# Nanobody variants against a C-type lectin domain-containing protein

The starting design was a 118-residue nanobody modelled against a C-type lectin domain-containing protein from Otophysi, lying across a helix of the target and along its final strand. Nothing was measured in a lab: all structures and outcomes were computed predictions. Numbering is sequential along each chain and follows no antibody scheme.

Target sequence: MSNEKKNWEESRQDCRNKGADLVIINSKEEQEFIGKQLGSSKAWIGLSDGDEEGKWKWVDDTPLTTEFWAKGEPNNVDEEDCAEILSLNGNFWNDHKCSHKEQWICEKRVSQ

Starting binder: EVQLVESGGGLVQPGRSLTLSCAASGFTVSTNVKGWYRQAPGKQRELVAAIYGGGTDYADSVKGRFTISRDNAKNSIYLQMNSLRPEDTALYYCAALLIEGDGAVLYWGQGTQVTVSS

Structure prediction before any mutation:
């Protein structure tokens, strides 16, 4: 079945409409956990540099500390870049123009 | 609807063991990537163990001490925690990553507290 693709802002809004937000990744193990479910797909994660070029920040406004960029990324060629997870060759991040349409990953805490 | 209900936490002395349980509903544990996260006070959450169709993975800090498993008949996953240390003190969450419609959602529950202290 085909999946709809959205730009980063639309993807984030879709997560927020479900009571969630784009995923924050804090460890290698979390990165691999996510990648194994996605197969060979690419997906937006909750990381961008849109507020200040070159300064990556999660959707909860915390700065980037633990990084899993693919070799040569971020290349910082374009302004207003967003991060996507690649499941190919070990589940690394790539930067991409935020207007590009991709699948995305939300995270949500469930309660009783 | 997706539910993840953790149990089995408590206060234990260093060197002892605990088994955490997670009862899942709204999906089948045999077909998804599932795991255990933990979050200590003042720290970011971290994934400690994952189980999937092709095997398991563990954080370096728990390798050799923790074991994740599943019981498909009970639709549950477990975390066996041996040789517990004070630094294992945290709120432990069961988690599942599901494909829903046009995206994926990482769900995690309310957690069960593990405190390792003399």
């Amino acid at each position: 079945m085909s999946n709809e693709k959205k730009n980063w802002e639309e993807s984030r809004q879709d997560c927020r409409n479900k009571g969630a937000d784009l995923v924050i990744i804090n460890s290698k193990e979390e990165q691999e956990f996510i990648g194994k479910q996605l197969g060979s797909s690419k997906a937006w994660i909750g990381l961008s540099d849109g507020d200040e070029e070159g300064k990556w920040k999660w959707v909860d406004d915390t700065p980037l500390t633990t990084e899993f960029w693919a070799k040569g990324e971020p290349n910082n060629v374009d302004e207003e870049d967003c991060a996507e997870i690649l499941s190919l060759n070990g589940n690394f991040w790539n930067d991409h123009k935020c207007s590009h349409k991709e699948q995305w990953i939300c995270e949500k805490r469930v309660s009783q | 609807e997706v539910q993840l209900v953790e149990s089995g936490g408590g206060l234990v002395q260093p060197g002892r063991s605990l088994t955490l349980s997670c009862a899942a509903s709204g999906f089948t544990v045999s077909t998804n990537v599932k795991g255990w996260y933990r979050q200590a006070p003042g720290k970011q959450r971290e994934l400690v163990a994952a189980i999937y169709g092709g095997g398991t993975d563990y954080a370096d800090s728990v390798k050799g001490r923790f074991t994740i498993s599943r019981d498909n008949a009970k639709n549950s996953i477990y975390l066996q925690m041996n040789s517990l240390r004070p630094e294992d003190t945290a709120l432990y969450y069961c988690a599942a990553l599901l494909i829903e419609g046009d995206g994926a959602v990482l769900y995690w529950g309310q957690g069960t507290q593990v405190t390792v202290s003399s």

The end of the binder's CDR3 and the adjoining framework paired with the target strand, making backbone hydrogen bonds from Ala104, Leu106 and Trp108 to target Cys106, Lys108 and Val110. Binder Val33, Leu47, Ala50 and Leu97 gathered around Phe33 of the target helix. Nearby, binder Tyr37 hydrogen-bonded to target Glu30, and binder Arg45 formed salt bridges with target Glu30 and Glu107. Each variant was made from, and compared with, the best design so far, called the baseline.

## Gly35→Tyr

Gly35, in the binder's CDR1, only grazed target Phe33. Probably, tyrosine here left the binder holding the target far less tightly. The variant could not be placed reliably, so its contacts were unknown. A large ring may not have fitted where glycine had left room beside the helix.

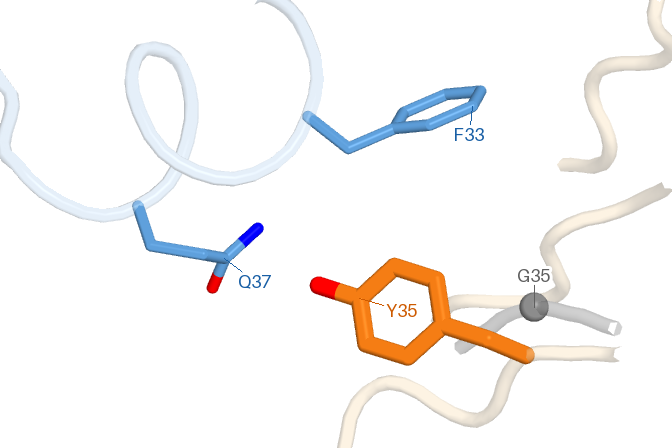
Gly35→Tyr near target Phe33 and Gln37, with the old residue in gray, the new one in orange and the target's residues in blue. Here and below, any dashes link polar atoms that lie close in one sampled model; some don't hold up in repeat predictions, and the text doesn't count them.

## Tyr58→Arg + Tyr107→Gln

Binder Tyr58, in CDR2, had no consistent contact with the target, while Tyr107, in CDR3, lay against target Lys108 and Val110. According to the structural model, the pair greatly decreased binding. No dependable arrangement of the complex emerged. Losing the aromatic cover over the target strand was a plausible cause, but the change at 58 could also have contributed.

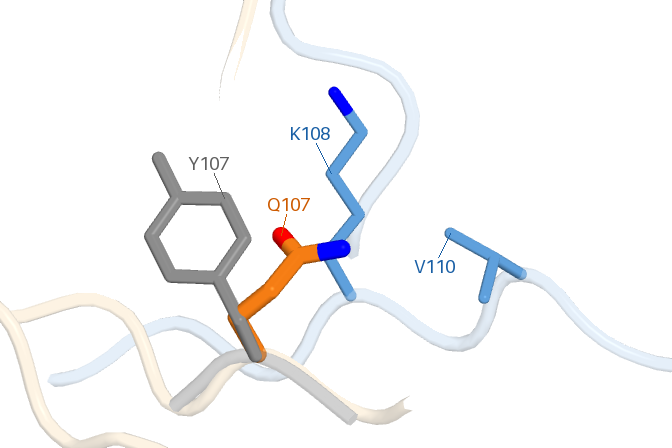
Tyr107→Gln beside target Lys108 and Val110.

## Lys34→Met + Ala104→Leu

Binder Lys34, in CDR1, brushed target Phe33, and Ala104, in CDR3, shared a backbone hydrogen bond with target Cys106. The prediction for the two changes: a far better binder, which became the baseline.

Met34 stayed at the margin of the interface. Leu104 reached target Gln37 and Ile105, and its backbone paired with target Trp104 as well as Cys106. Binder Tyr37 also gained contact with target Phe33. Leucine plausibly filled a gap between helix and strand, although methionine may have helped the nanobody's own packing, and neither change was tested alone.

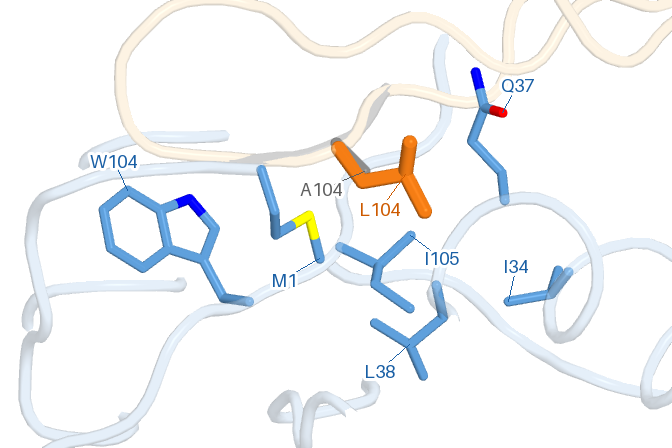
Ala104→Leu among target Met1, Ile34, Gln37, Leu38, Trp104 and Ile105.

## Glu100→Gln + Leu104→Phe

In the binder's CDR3, Glu100 made marginal contact with target Lys18, and Leu104 rested on target Gln37 and Ile105. Carrying both changes, the binder was probably weaker than the baseline. Gln100 made a backbone hydrogen bond to target Lys18, while Phe104 kept leucine's contacts and added target Leu38. These gains did not explain the decline, which could have come from either change.

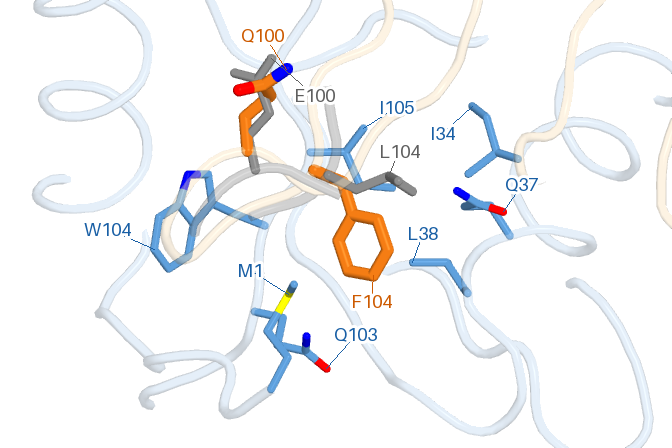
Leu104→Phe + Glu100→Gln, with target residues including Gln37, Leu38 and Ile105.

## Leu97→Asn

Binder Leu97, in CDR3, sat against target Phe33, Ile34 and Gln37. Asparagine probably left the binder gripping the target much less tightly. Asn97 hydrogen-bonded to the backbone of target Phe33 but no longer reached Ile34. Elsewhere, binder Leu4 met target Val110, and binder Trp108 bonded to target Glu107. A polar amide is costly to bury, and the new bonds apparently did not repay the loss of hydrophobic packing.

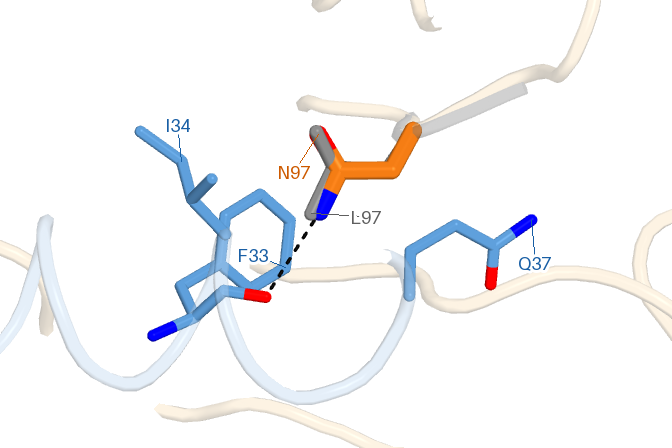
Leu97→Asn against target Phe33, Ile34 and Gln37.

## Val33→Trp

Binder Val33, in CDR1, touched Phe33, Lys36 and Gln37 on the target helix. In the structural model, tryptophan sharply decreased binding. The complex was too uncertain to read contacts from. The indole was likely too large for a site where compact valine already met the helix.

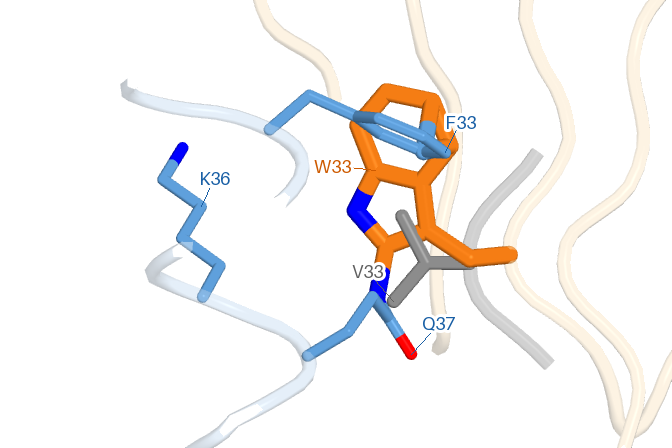
Val33→Trp beside target Phe33, Lys36 and Gln37.

## Asp102→Gly

Binder Asp102, in CDR3, leaned on target Trp104 and formed a salt bridge with target Lys18, but also lay near the target's negatively charged Glu4 and Asp14. The computed verdict on glycine: a better binder, and the change was carried forward. Gly102 only skimmed target Ser2, Glu4, Gln103 and Trp104. Relief from charge repulsion may have outweighed the lost salt bridge, and glycine may also have let the loop turn more easily.

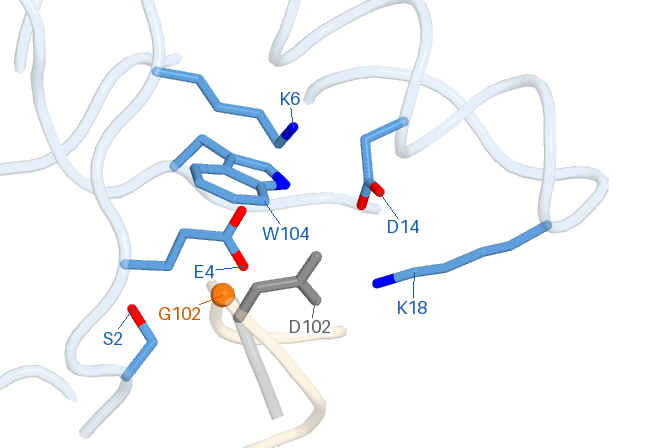
Asp102→Gly, with target residues including Glu4, Asp14, Lys18 and Trp104.

## Val105→Trp

Binder Val105, in CDR3, contacted target Cys106. With tryptophan there, the binder was probably about as strong as the baseline, and valine was retained. Trp105 spread over target Lys18, Ala20, Cys106 and Lys108. The site evidently had room for a large side chain, but touching more of the target brought no clear benefit.

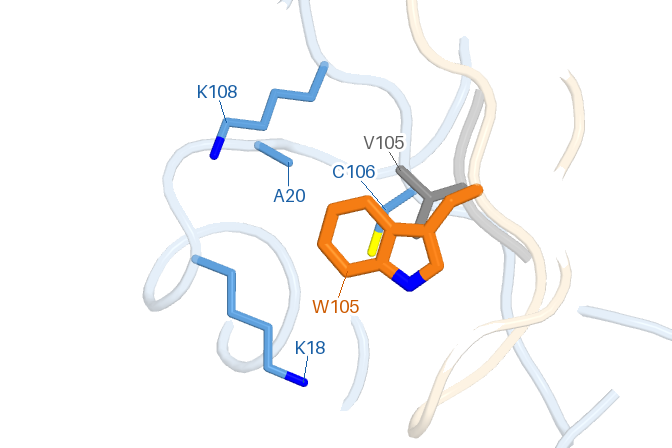
Val105→Trp beside target Lys18, Ala20, Cys106 and Lys108.

## Gly102→Asn

Binder Gly102 lay lightly against target Ser2, Glu4, Gln103 and Trp104. Probably, asparagine left the binder attached less tightly. Asn102 hydrogen-bonded to target Asp14 and rested on target Trp104. Binder Ile99 gained contact with target Gln37, while binder Tyr37 lost target Phe33. Since asparagine is neutral, glycine's earlier advantage seemed to involve size or backbone freedom, beyond any effect of charge.

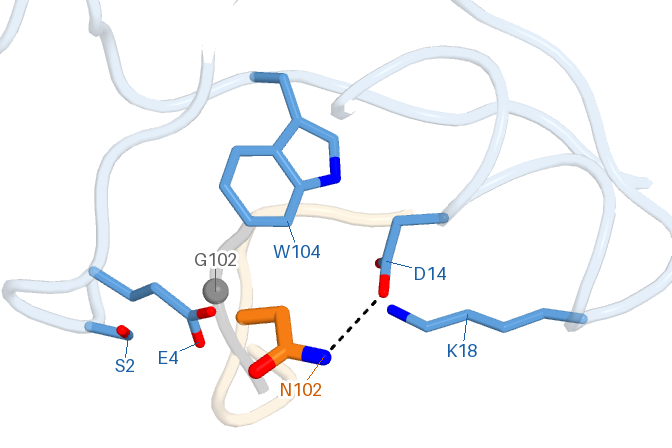
Gly102→Asn near target Ser2, Glu4, Asp14, Lys18 and Trp104.

## Gly103→Leu

The binder's next CDR3 residue, Gly103, scarcely met target Ser2 and Trp104. According to the model, leucine greatly decreased binding. Leu103 settled against target Trp104, and contacts appeared elsewhere, including a backbone bond from binder Gly102 to target Ser2. Along the helix, however, binder Val33 lost target Lys36, binder Ala95 lost target Phe33, and binder Leu97 lost its backbone bond to target Gln37. Making room for leucine may have levered the binder away from the helix.

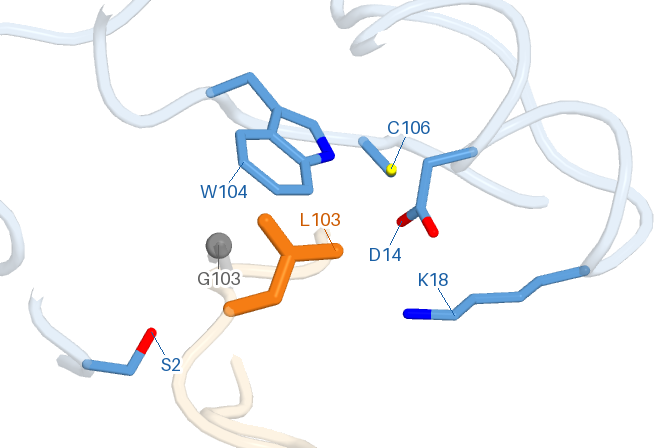
Gly103→Leu near target Ser2, Asp14, Lys18, Trp104 and Cys106.

## Ala95→Trp + Leu106→Asp

In the binder's CDR3, Ala95 touched target Phe33, while Leu106 lay against target Glu107 and paired with the backbone of target Cys106 and Lys108. The predicted result of both changes: a far worse binder.

The nanobody sat differently, with Trp95 against target Glu30. Asp106 brought its negative charge close to target Glu107 and lost the backbone bond to target Cys106. Crowding at 95 and repulsion at 106 were both plausible, and this variant could not separate them.

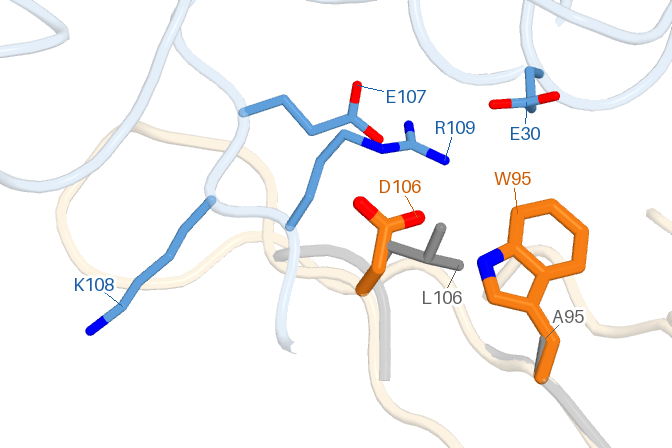
Leu106→Asp + Ala95→Trp near target Glu30, Glu107, Lys108 and Arg109, with the old binder laid onto the new pose.

## Leu97→Tyr

Binder Leu97 nestled against target Phe33, Ile34 and Gln37, with a backbone hydrogen bond to the last. Carrying tyrosine instead, the binder was probably far weaker than the baseline. Its position on the target was left uncertain. Taken with the asparagine variant, this suggested a site that needed both the greasy character and the moderate size of leucine.

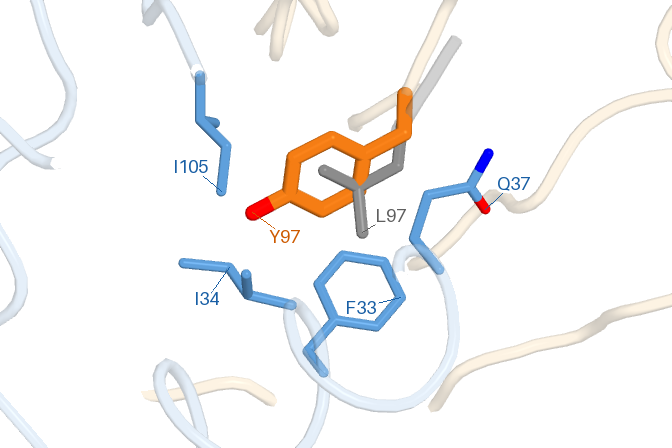
Leu97→Tyr among target Phe33, Ile34, Gln37 and Ile105.

## Leu106→Lys

Binder Leu106 rested on target Glu107, between its backbone bonds to target Cys106 and Lys108. Lysine probably left the binder bound far less tightly. Lys106 kept those contacts and added salt bridges to target Glu30 and Glu107. However, binder Tyr37 lost its hydrogen bond to target Glu30, and binder Arg45 lost its bond to the backbone of target Ile24. Lysine seemed to disturb a polar network that already engaged both glutamates.

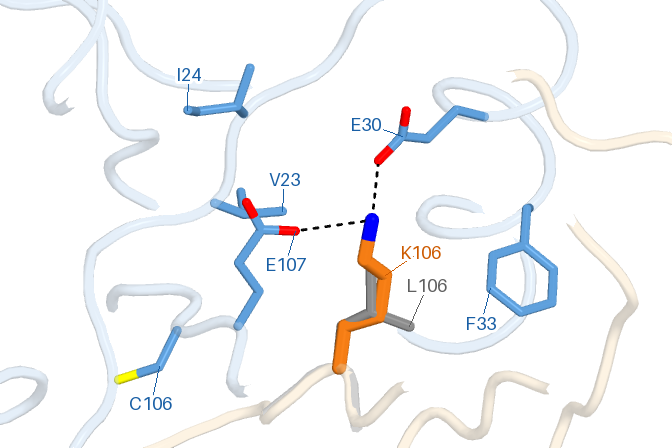
Leu106→Lys, with target residues including Ile24, Glu30 and Glu107.

## Val33→Leu + Ile99→Asp

Binder Val33 contacted target Phe33, Lys36 and Gln37, and Ile99, in CDR3, contacted target Met1. According to the structural model, the pair decreased binding. Leu33 retained only target Phe33, and Asp99 hardly reached target Met1 and Gln37. Binder Tyr37 and Ala95 lost target Phe33, and binder Leu97 lost its backbone bond to target Gln37, although binder Gln44 and Tyr93 gained contacts elsewhere. A poorer fit on the helix was the likely cause, but neither change could be singled out.

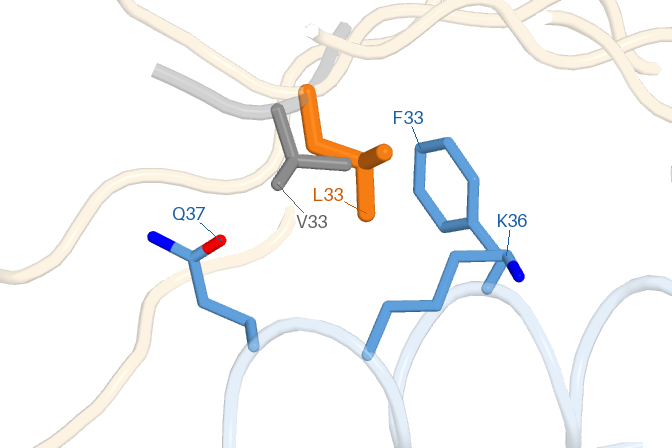
Val33→Leu beside target Phe33, Lys36 and Gln37.

## Ala50→Met

Binder Ala50, in CDR2, bordered target Phe33. The prediction for methionine: essentially no change in binding, so alanine stayed. Met50 extended across target Glu32, Phe33 and Lys36, and binder Leu106 gained contact with target Phe33. The flexible chain presumably found room along the helix without improving the overall fit.

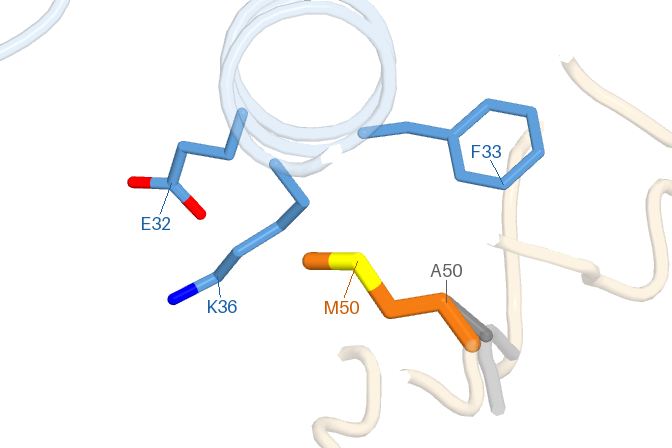
Ala50→Met against target Glu32, Phe33 and Lys36.

## Gly102→Tyr

Binder Gly102 had only glancing contact with target Ser2, Glu4, Gln103 and Trp104. Carrying tyrosine, the binder was probably weaker than the baseline. Tyr102 lay on target Glu4 and Trp104 and made a backbone hydrogen bond to target Ser2, while binder Tyr93 and Gln110 also gained contacts. None of this explained the loss, but the result fitted a loop that preferred glycine's flexibility here.

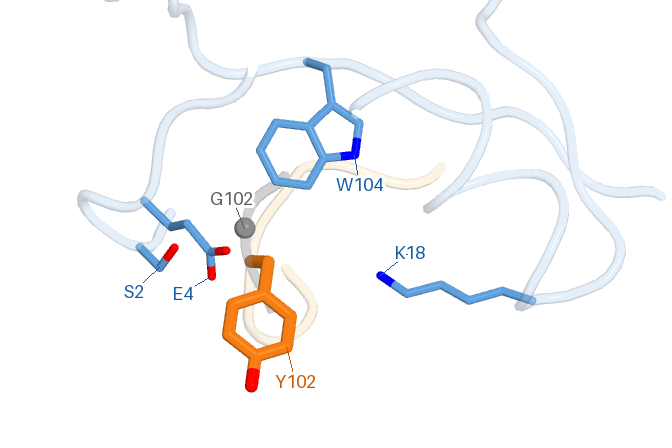
Gly102→Tyr near target Ser2, Glu4, Lys18 and Trp104.

## Gly103→Ala

Binder Gly103 sat just within reach of target Ser2 and Trp104. In the structural model, alanine increased binding, and this variant became the baseline. Ala103 rested against target Trp104, and new backbone hydrogen bonds joined binder Gly101 to target Ser2 and binder Gly102 to target Trp104. A methyl group may have steadied the loop and filled a space too small for leucine.

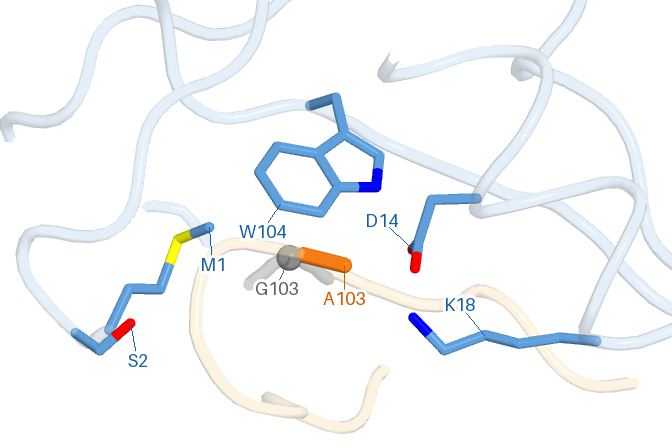
Gly103→Ala near target Met1, Ser2, Asp14, Lys18 and Trp104.

## Leu106→Lys with Ala103 in place

In the updated baseline, binder Leu106 still touched target Glu107 and paired with target Cys106 and Lys108. The model indicated that lysine again decreased binding, though less severely than before. Lys106 formed the same salt bridges with target Glu30 and Glu107, while binder Arg45 lost its links to target Glu30 and Ile24. Binder Asn32 also lost a hydrogen bond to target Gln37, and binder Leu4 gained contact with target Val110. Competition with binder Arg45 was a likely reason, and leucine was kept.

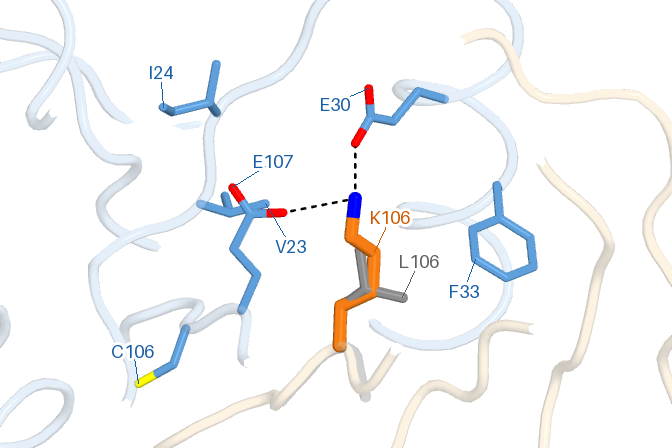
Leu106→Lys among target Val23, Ile24, Glu30, Phe33, Cys106 and Glu107.

## Lys34→Met + Asp102→Gly + Gly103→Ala + Ala104→Leu

The best design overall carried these four changes. Its interface was modelled with confidence, and it was predicted to bind far better than the starting design.

Final binder: EVQLVESGGGLVQPGRSLTLSCAASGFTVSTNVMGWYRQAPGKQRELVAAIYGGGTDYADSVKGRFTISRDNAKNSIYLQMNSLRPEDTALYYCAALLIEGGALVLYWGQGTQVTVSS

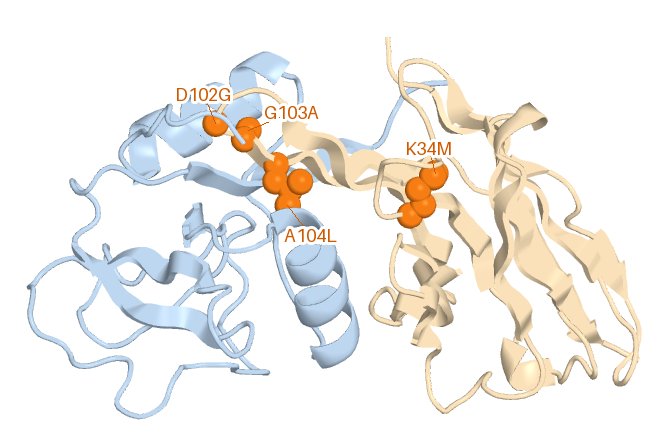
The whole final complex, with the target in pale blue, the binder in pale orange and the side chains that differ from the start as orange spheres.

## What this target wants from a binder

The predictions favored a close fit around target Phe33, together with backbone pairing along the target strand through binder residues 102, 104, 106 and 108. Against the helix, the binder did best with glycine at 35, compact valine at 33 and leucine at 97. Large aromatics at any of these, or a polar amide at 97, were strongly disfavored. Leucine at binder 104, reaching both helix and strand, also looked suitable, as did Met34, Ala95, Ile99 and Tyr107, though all were tested only in paired changes.

Beside target Trp104, the predictions favored very small binder residues: glycine at 102 and alanine at 103. Extra bulk at binder 50 and 105 was tolerated without benefit. Target Glu30 and Glu107 appeared best served by binder Tyr37 and Arg45, with an uncharged leucine at binder 106. The changes to avoid were those that bought a new contact or salt bridge at the expense of this polar network or the packing on the helix.